# Designing a nanobody against a mycobacterial LGFP repeat-containing protein

Target, an LGFP repeat-containing protein from Mycobacterium sp. (possibly a single domain): MEGPILAKWETLTDEQKKDLGAPYDNQKPTADNTGVYQQYDGGVLIYKNGGPVYFVWGKIRDAWNDAQASQGKLGYPTTDETKEPDGSYKSTFDHGTITWKEGDEKATVTTS

Starting nanobody, numbered sequentially rather than by an antibody scheme: EVQLVESGGGLVQAGGSLRLSCVASGIIGDDNEMAWYRQPPGNERDWVATIVRDRTYYADSVKGRFTVSRDNAKNTLYLQMNSLEPEDTATYYCWDYNNPIWGQGTLVTVSS

The predicted pose of the binder on its target:
């Protein structure tokens, strides 16, 4: 990992780094060359060209991958994954959101 | 609804120096991850530098010439640019992950 993805990784908390885990592949451009990503055991760091780096992990990353990730209907993340006041987790994307409540088998995708 | 306003750009001869400012309309703190980006004419926006707490990170093309810093009491992020080259010509933008809205930027033109 290099450049802005390396900078983002180094700004993560110890908990976030633990959740993300080890990288398992090289840093790569997205299939349409509109972004760059780094895969990790537990998640991904990704940016759209010209934009900031965001992380997506856990069940939300799984649901996003099932929807074809950056190339699918949701597009790129526009926020880091955050914990909501009710204890659920949320990530926002170009065209929707994914939420996950601990204990649920799968995350919930909402397109907009 | 925090806004970021960049300033300090202008025309400068190669080898010269400029200091850019980015004033936030809200409070910034040490835990804010903030960054500078630049967009050369006709090109994509590129990452320049990141600051969080006491740690700073730089793109290879500017390392040793640019210094990012901030003054939280003034809600201001700075970019000191030394040994400027024509390739540094771009509109410079600041970014705060806690306040994810791009400003208008400030134009830097470096003439040979």
């Amino acid at each position: 990992m290099e450049g802005p993805i390396l900078a983002k990784w180094e700004t993560l908390t110890d908990e976030q780094k633990k959740d993300l885990g080890a990288p398992y592949d090289n840093q790569k451009p997205t299939a349409d060359n509109t972004g760059v990503y780094q895969q990790y055991d537990g998640g991904v760091l990704i940016y759209k060209n010209g934009g900031p780096v965001y992380f997506v992990w856990g069940k939300i990353r799984d649901a996003w991958n099932d929807a074809q990730a950056s190339q699918g209907k949701l597009g790129y993340p526009t926020t880091d994954e955050t914990k909501e006041p009710d204890g659920s987790y949320k990530s926002t994307f170009d065209h929707g959101t994914i939420t996950w409540k601990e204990g649920d088998e799968k995350a919930t995708v909402t397109t907009s | 609804e925090v806004q970021l306003v960049e300033s300090g750009g202008g025309l400068v001869q190669a080898g010269g120096s400029l200091r850019l400012s980015c004033v936030a309309s809200g409070i910034i703190g040490d835990d804010n991850e903030m960054a500078w980006y630049r967009q050369p004419p006709g090109n994509e926006r590129d990452w320049v530098a990141t600051i969080v707490r006491d740690r700073t990170y730089y793109a290879d093309s500017v390392k040793g010439r640019f210094t990012v810093s901030r003054d939280n009491a003034k809600n201001t992020l700075y970019l000191q640019m030394n040994s400027l080259e024509p390739e540094d010509t771009a509109t410079y933008y600041c970014w705060d992950y806690n306040n994810p809205i791009w400003g208008q930027g400030t134009l830097v033109t470096v003439s040979s």

All structures and outcomes here are computed predictions, and none has been checked by experiment.

## 1. R55K and Y57V

Scored together, the CDR2 mutations R55K and Y57V bring a predicted gain. The binder's K55 keeps the arginine's hydrogen bond to the backbone of target E10, though it lies near the like-charged target K17. V57 packs against the target's helical A7 and E10, as the tyrosine did. Elsewhere, binder E33 stops packing on target T11 and sits near target D80. These contacts do not explain the gain, and neither mutation can be credited alone. The pair becomes the incumbent, the best design so far.

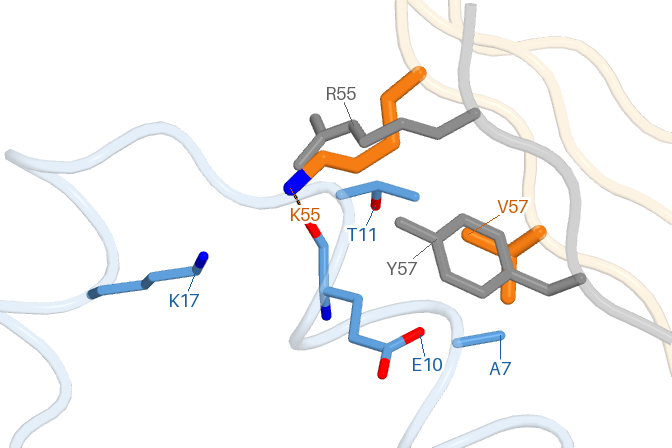
R55K and Y57V beside target A7, E10, T11 and K17, with old side chains in gray, new ones in orange and target residues in blue. Dashes in these pictures mark polar contacts in a single prediction; the text goes by what most predictions agree on, which may be fewer bonds.

## 2. E33G

All told, the E33G variant is predicted to bind much more strongly. In CDR1, the glutamate had a salt bridge to target K8 and a hydrogen bond to T11, but also lay near the negative D80. Glycine only grazes T11.

CDR2 resettles: T50 now meets target A7, V52 meets E10, and R53 moves its backbone hydrogen bond from T11 to E10. Binder K55 loses its backbone bond to target E10, and binder Y97 leaves target P52. Removing a charged side chain from mixed surroundings plausibly allows a better fit, worth more than the salt bridge. G33 is carried forward.

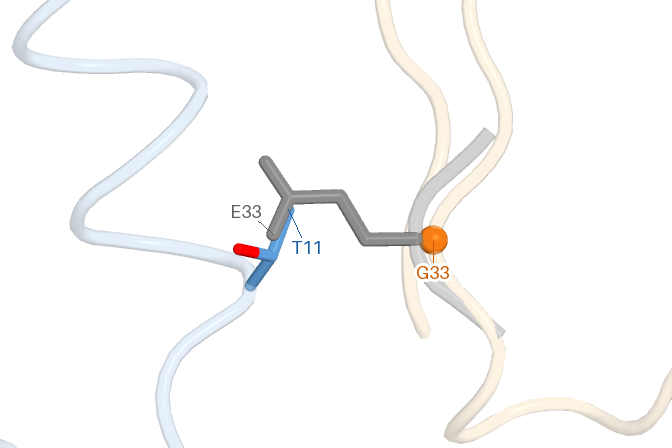
E33G beside target T11, with the old binder laid onto the new pose.

## 3. K55R

The predicted outcome of K55R is no real change in binding. In the incumbent, K55 packs against target E10 and forms a salt bridge with it, and arginine does both. Either long, positive side chain seems to serve, so K55 stays.

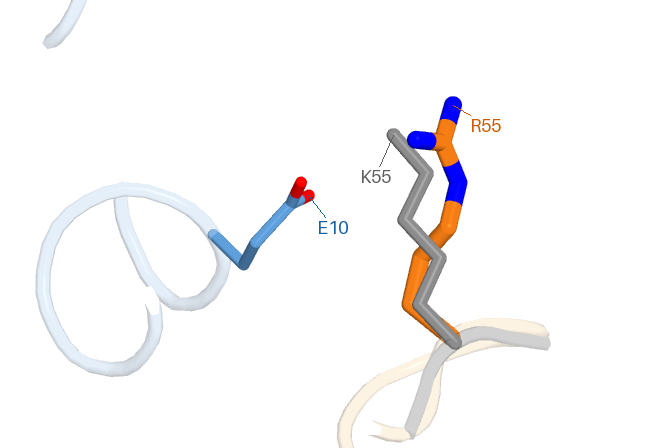
K55R beside target E10.

## 4. Y97W

Predicted binding with Y97W, in CDR3, worsens sharply. The tyrosine lies against K8 and T11 on the target helix. Tryptophan keeps K8 but leaves T11, packing on target P52 and Y54 and hydrogen bonding to the V53 backbone as the whole pose shifts. The larger ring may not fit the tyrosine's site, and its new contacts evidently do not compensate. Y97 stays.

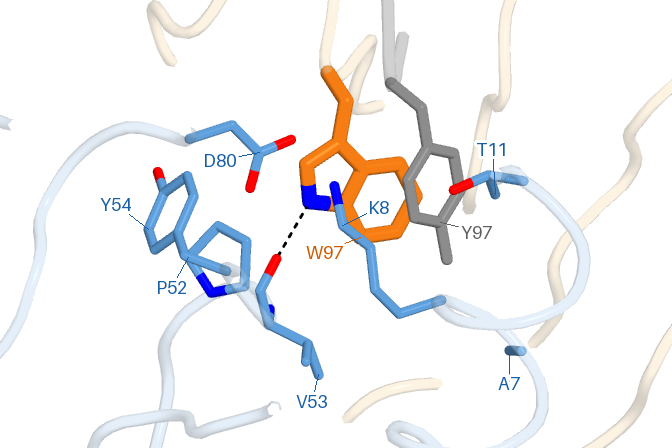
Y97W among target A7, K8, T11, P52, V53, Y54 and D80.

## 5. T50F and Y97K

Scored as a pair, T50F and Y97K give a large predicted loss. Binder T50 rested on target A7, and Y97 on K8 and T11, but the variant cannot be placed reliably, so its contacts are unknown. Phenylalanine might crowd A7, or lysine might be repelled by K8. Neither guess can be tested from this pair, and both mutations are dropped.

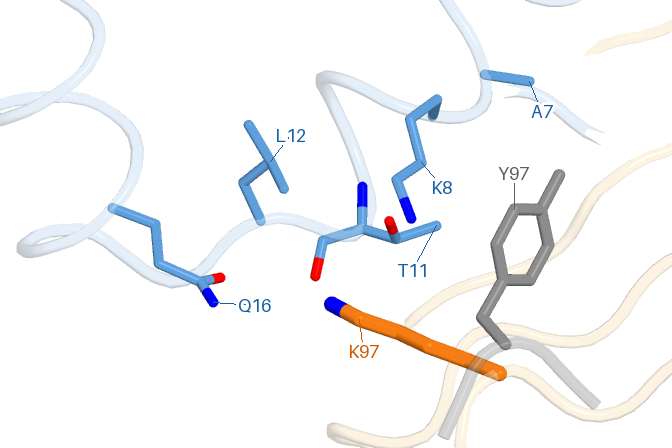
Y97K near target A7, K8, T11, L12 and Q16, with the variant laid onto the earlier design's pose.

## 6. V52Y

All told, V52Y is expected to bind much more weakly. This CDR2 valine packs against target E10 and T11, whereas tyrosine keeps only T11. Next door, binder R53 loses its hydrogen bonds to the backbone of target E10 and L12 and moves away from K17. I infer that valine helps hold its neighbour in place, and it is retained.

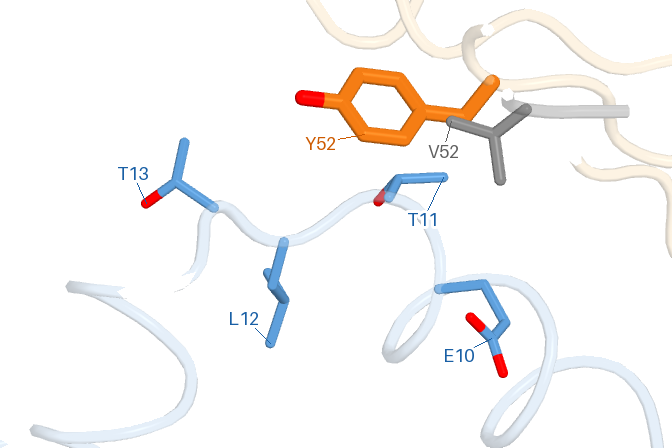
V52Y beside target E10, T11, L12 and T13.

## 7. T56I

The outcome of T56I is essentially unchanged binding in the model. Neither side chain at this CDR2 position touches the target consistently. Binder K55 loses its salt bridge to target E10 at no apparent cost, suggesting that this bridge contributes little. The incumbent stands.

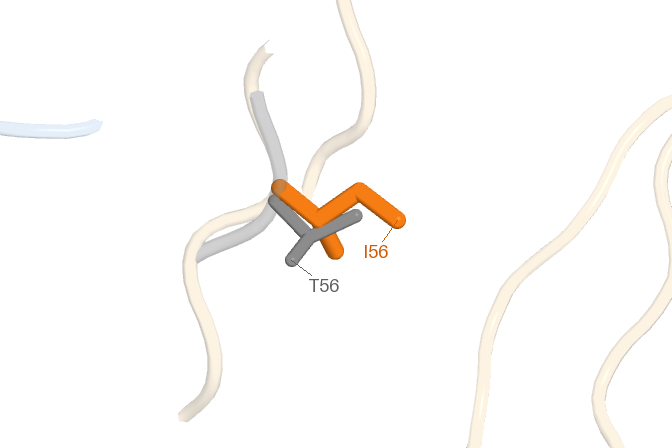
T56I, with no target residue close enough to draw.

## 8. V57L

Computed binding with V57L holds. The binder's valine packs on target L6 and A7, while the longer leucine keeps L6 and trades A7 for E10. This stretch of helix appears to accept either aliphatic shape, and V57 remains.

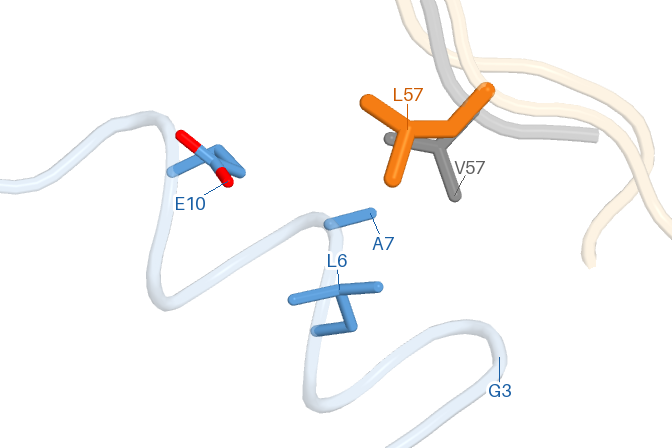
V57L beside target G3, L6, A7 and E10.

## 9. R53S

For R53S, the prediction is a large loss. The CDR2 arginine hydrogen bonds to the backbone of target E10 and L12, where the helix gives way to a loop. Serine makes no lasting contact and is probably too short to reach. Those bonds seem to outweigh any repulsion between the arginine and the nearby target K17, so R53 is kept.

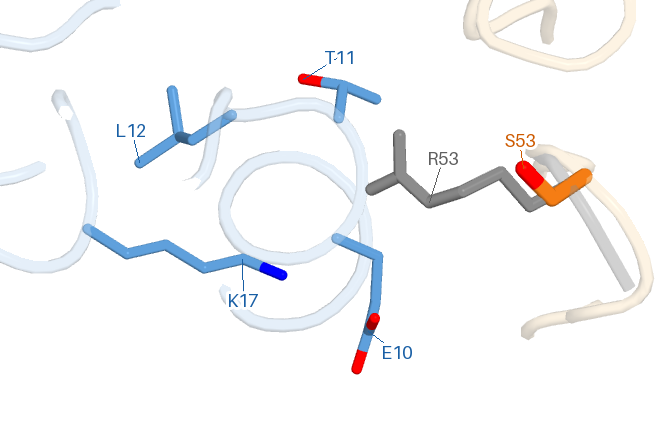
R53S near target E10, T11, L12 and K17.

## 10. V52T

On balance, the V52T variant is predicted to bind more weakly. Threonine has nearly valine's shape and still packs on target E10 and T11, yet binder R53 again loses its backbone hydrogen bonds and its proximity to target K17. Bulk alone therefore cannot explain this position's sensitivity. Exchanging a methyl for a hydroxyl seems enough to disturb the local fit, and valine stays.

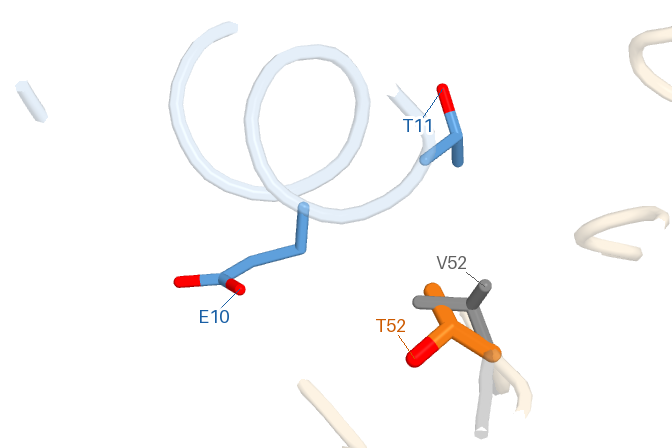
V52T beside target E10 and T11.

## 11. Y97N

The modelled outcome of Y97N is a loss of binding. Asparagine reaches the same target residues as tyrosine, K8 and T11, but through hydrogen bonds instead of packing. A small amide probably cannot replace a broad ring against the lysine's hydrocarbon stem and the threonine's methyl. The incumbent is unchanged.

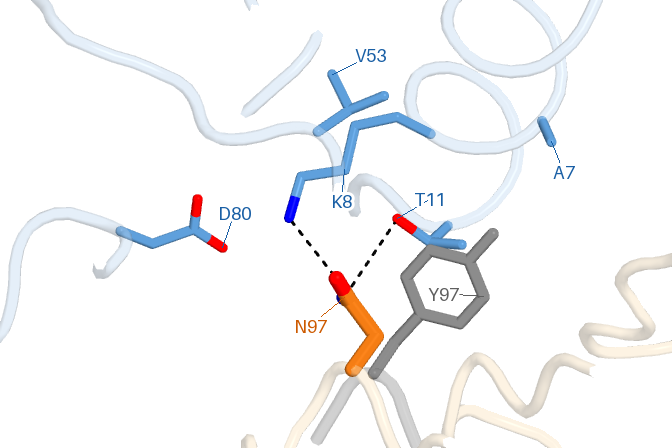
Y97N among target A7, K8, T11, V53 and D80.

## 12. V52F

Predicted binding with V52F worsens. Phenylalanine preserves the packing on target E10 and T11, but binder R53 once more lets go of the target backbone and withdraws from K17. Aromatic and small polar replacements share this effect, which suggests that position 52 must be both compact and nonpolar to support R53. The mutation is dropped.

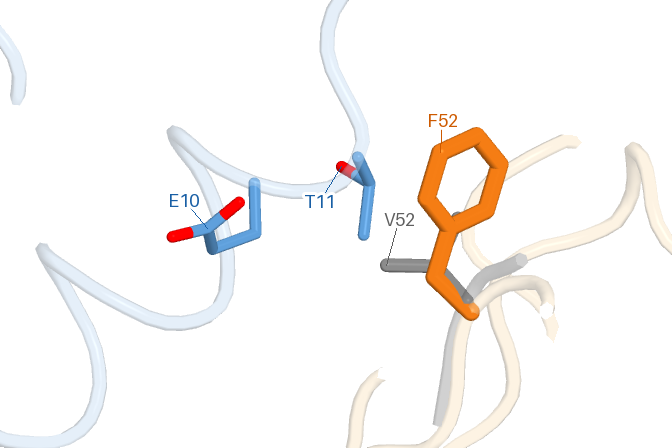
V52F beside target E10 and T11.

## 13. V57I

V57I comes out neutral in the prediction. Isoleucine packs on target A7 and E10, where valine had L6 and A7, and framework E44 loses its contact with target N49. As with leucine, the packing moves along the helix to little effect. V57 stays.

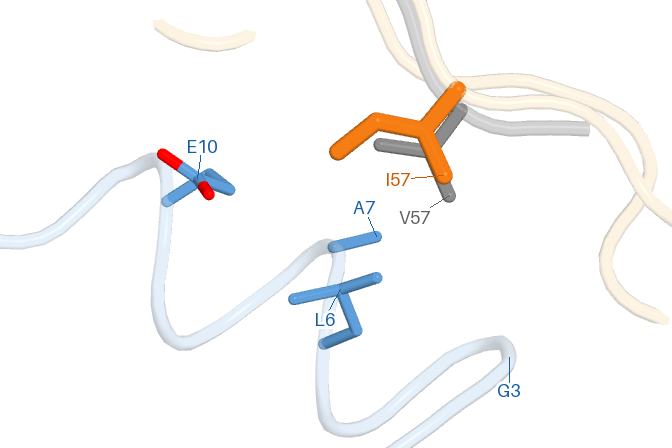
V57I beside target G3, L6, A7 and E10.

## 14. P100E

Overall, the P100E variant is predicted to bind more strongly. The CDR3 proline had no persistent contact with the target. Glutamate packs against target Y54, on a strand, and T79, in a loop, and hydrogen bonds to the backbone of D80. Binder W95 also gains packing on Y54.

The new carboxylate is close to D80's negative charge, but the added contacts apparently outweigh that. Removing proline may also let the loop adjust. This variant becomes the incumbent.

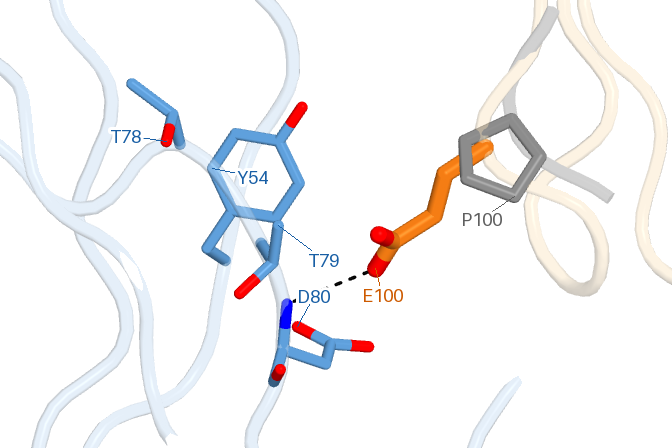
P100E beside target Y54, T78, T79 and D80.

## 15. R53K and Y97H

The outcome of R53K with Y97H is a predicted loss. Binder K53 keeps the positive charge but not the arginine's bonds to the backbone of target E10 and L12. H97 packs on target T11 and no longer on K8. Binder W95 also leaves target Y54, and binder K55 comes near the like-charged target K17. Either mutation could be responsible, and neither is kept.

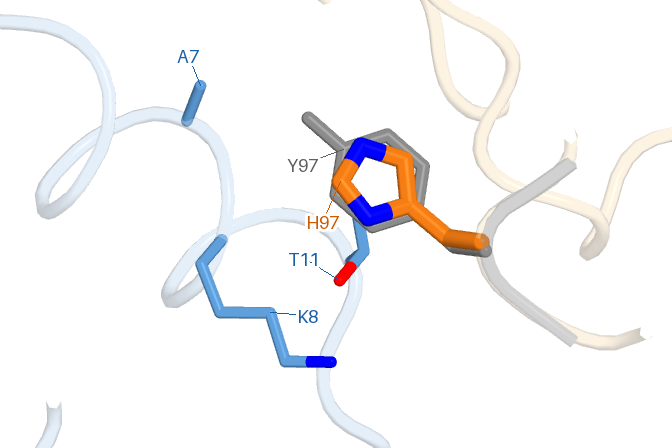
Y97H beside target A7, K8 and T11.

## 16. Y97S

Modelled binding with Y97S falls steeply. Serine holds neither target K8 nor T11. The effect spreads: binder W95 loses target Y54, E100 loses its bond to the D80 backbone, and R53 drifts from K17. The tyrosine may brace the surrounding interface as well as making its own contacts, and it stays.

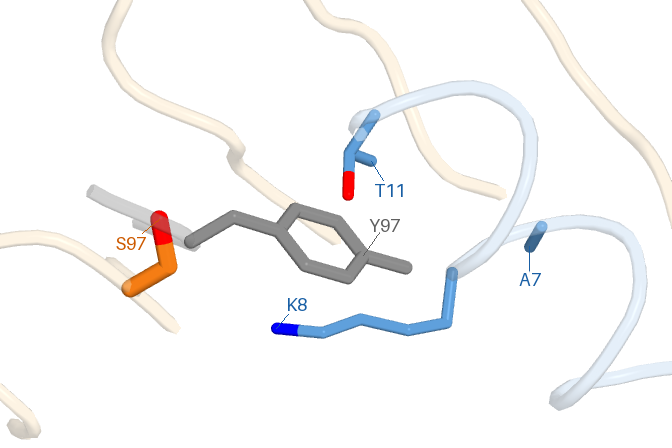
Y97S near target A7, K8 and T11.

## 17. Y97M

For Y97M, the predicted verdict is a large loss. Methionine packs on target T11 but misses K8. Binder R53 loses its bond to the target L12 backbone and moves from K17, while W95 loses Y54. A flexible hydrophobic chain seems a poor substitute for the flat ring, although the contacts do not fully explain why it costs more than asparagine did. The incumbent stands.

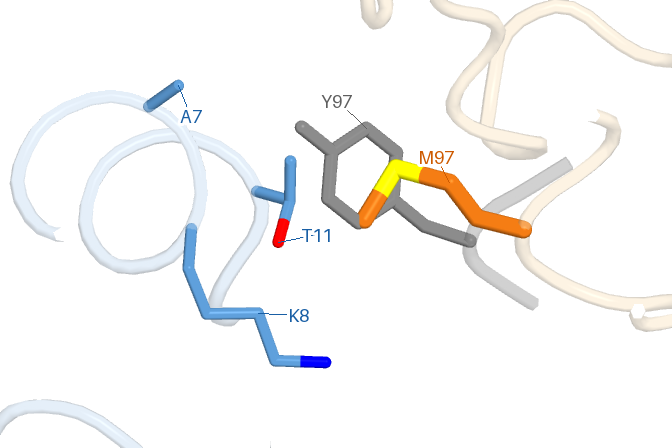
Y97M beside target A7, K8 and T11.

## The best design

The best design is variant 14, carrying E33G, R55K, Y57V and P100E. It is predicted to bind far better than the starting nanobody, and its interface is modelled with confidence.

Final sequence: EVQLVESGGGLVQAGGSLRLSCVASGIIGDDNGMAWYRQPPGNERDWVATIVRDKTVYADSVKGRFTVSRDNAKNTLYLQMNSLEPEDTATYYCWDYNNEIWGQGTLVTVSS

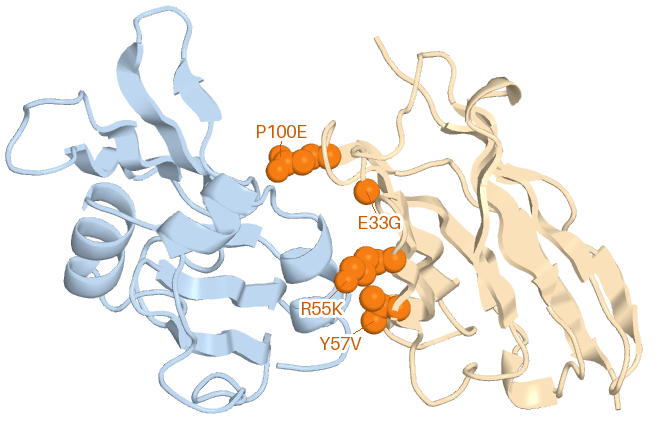
The final complex, with the target in pale blue, the binder in pale orange and side chains that differ from the start as orange spheres.

## What this target wants

The predictions favor a binder that fits closely along the target helix from P4 to T11. They call for arginine at binder position 53 to bond to the backbone of target E10 and L12, with a compact, nonpolar valine at 52 apparently holding it there. At 97, tyrosine against target K8 and T11 outperforms the larger, smaller and more flexible replacements tried. At 33, glycine is strongly favored over glutamate, despite the lost salt bridge.

On the target's neighbouring strand and loops, the predictions favor glutamate over proline at binder 100, reaching Y54, T79 and the D80 backbone. Binder W95 covers target P52 and Y54, while framework R45 meets G50, W47 meets G3, P4 and A7, and W102 meets P52. These four were never mutated, and T50, on target A7, was never changed alone, so their individual needs remain open.

There is latitude at binder 55 for lysine or arginine, at 56 for threonine or isoleucine, and at 57 for valine, leucine or isoleucine. The changes to avoid, in these models, are those that pull R53 off the target backbone or disturb the packing of Y97, even when they offer new contacts in exchange.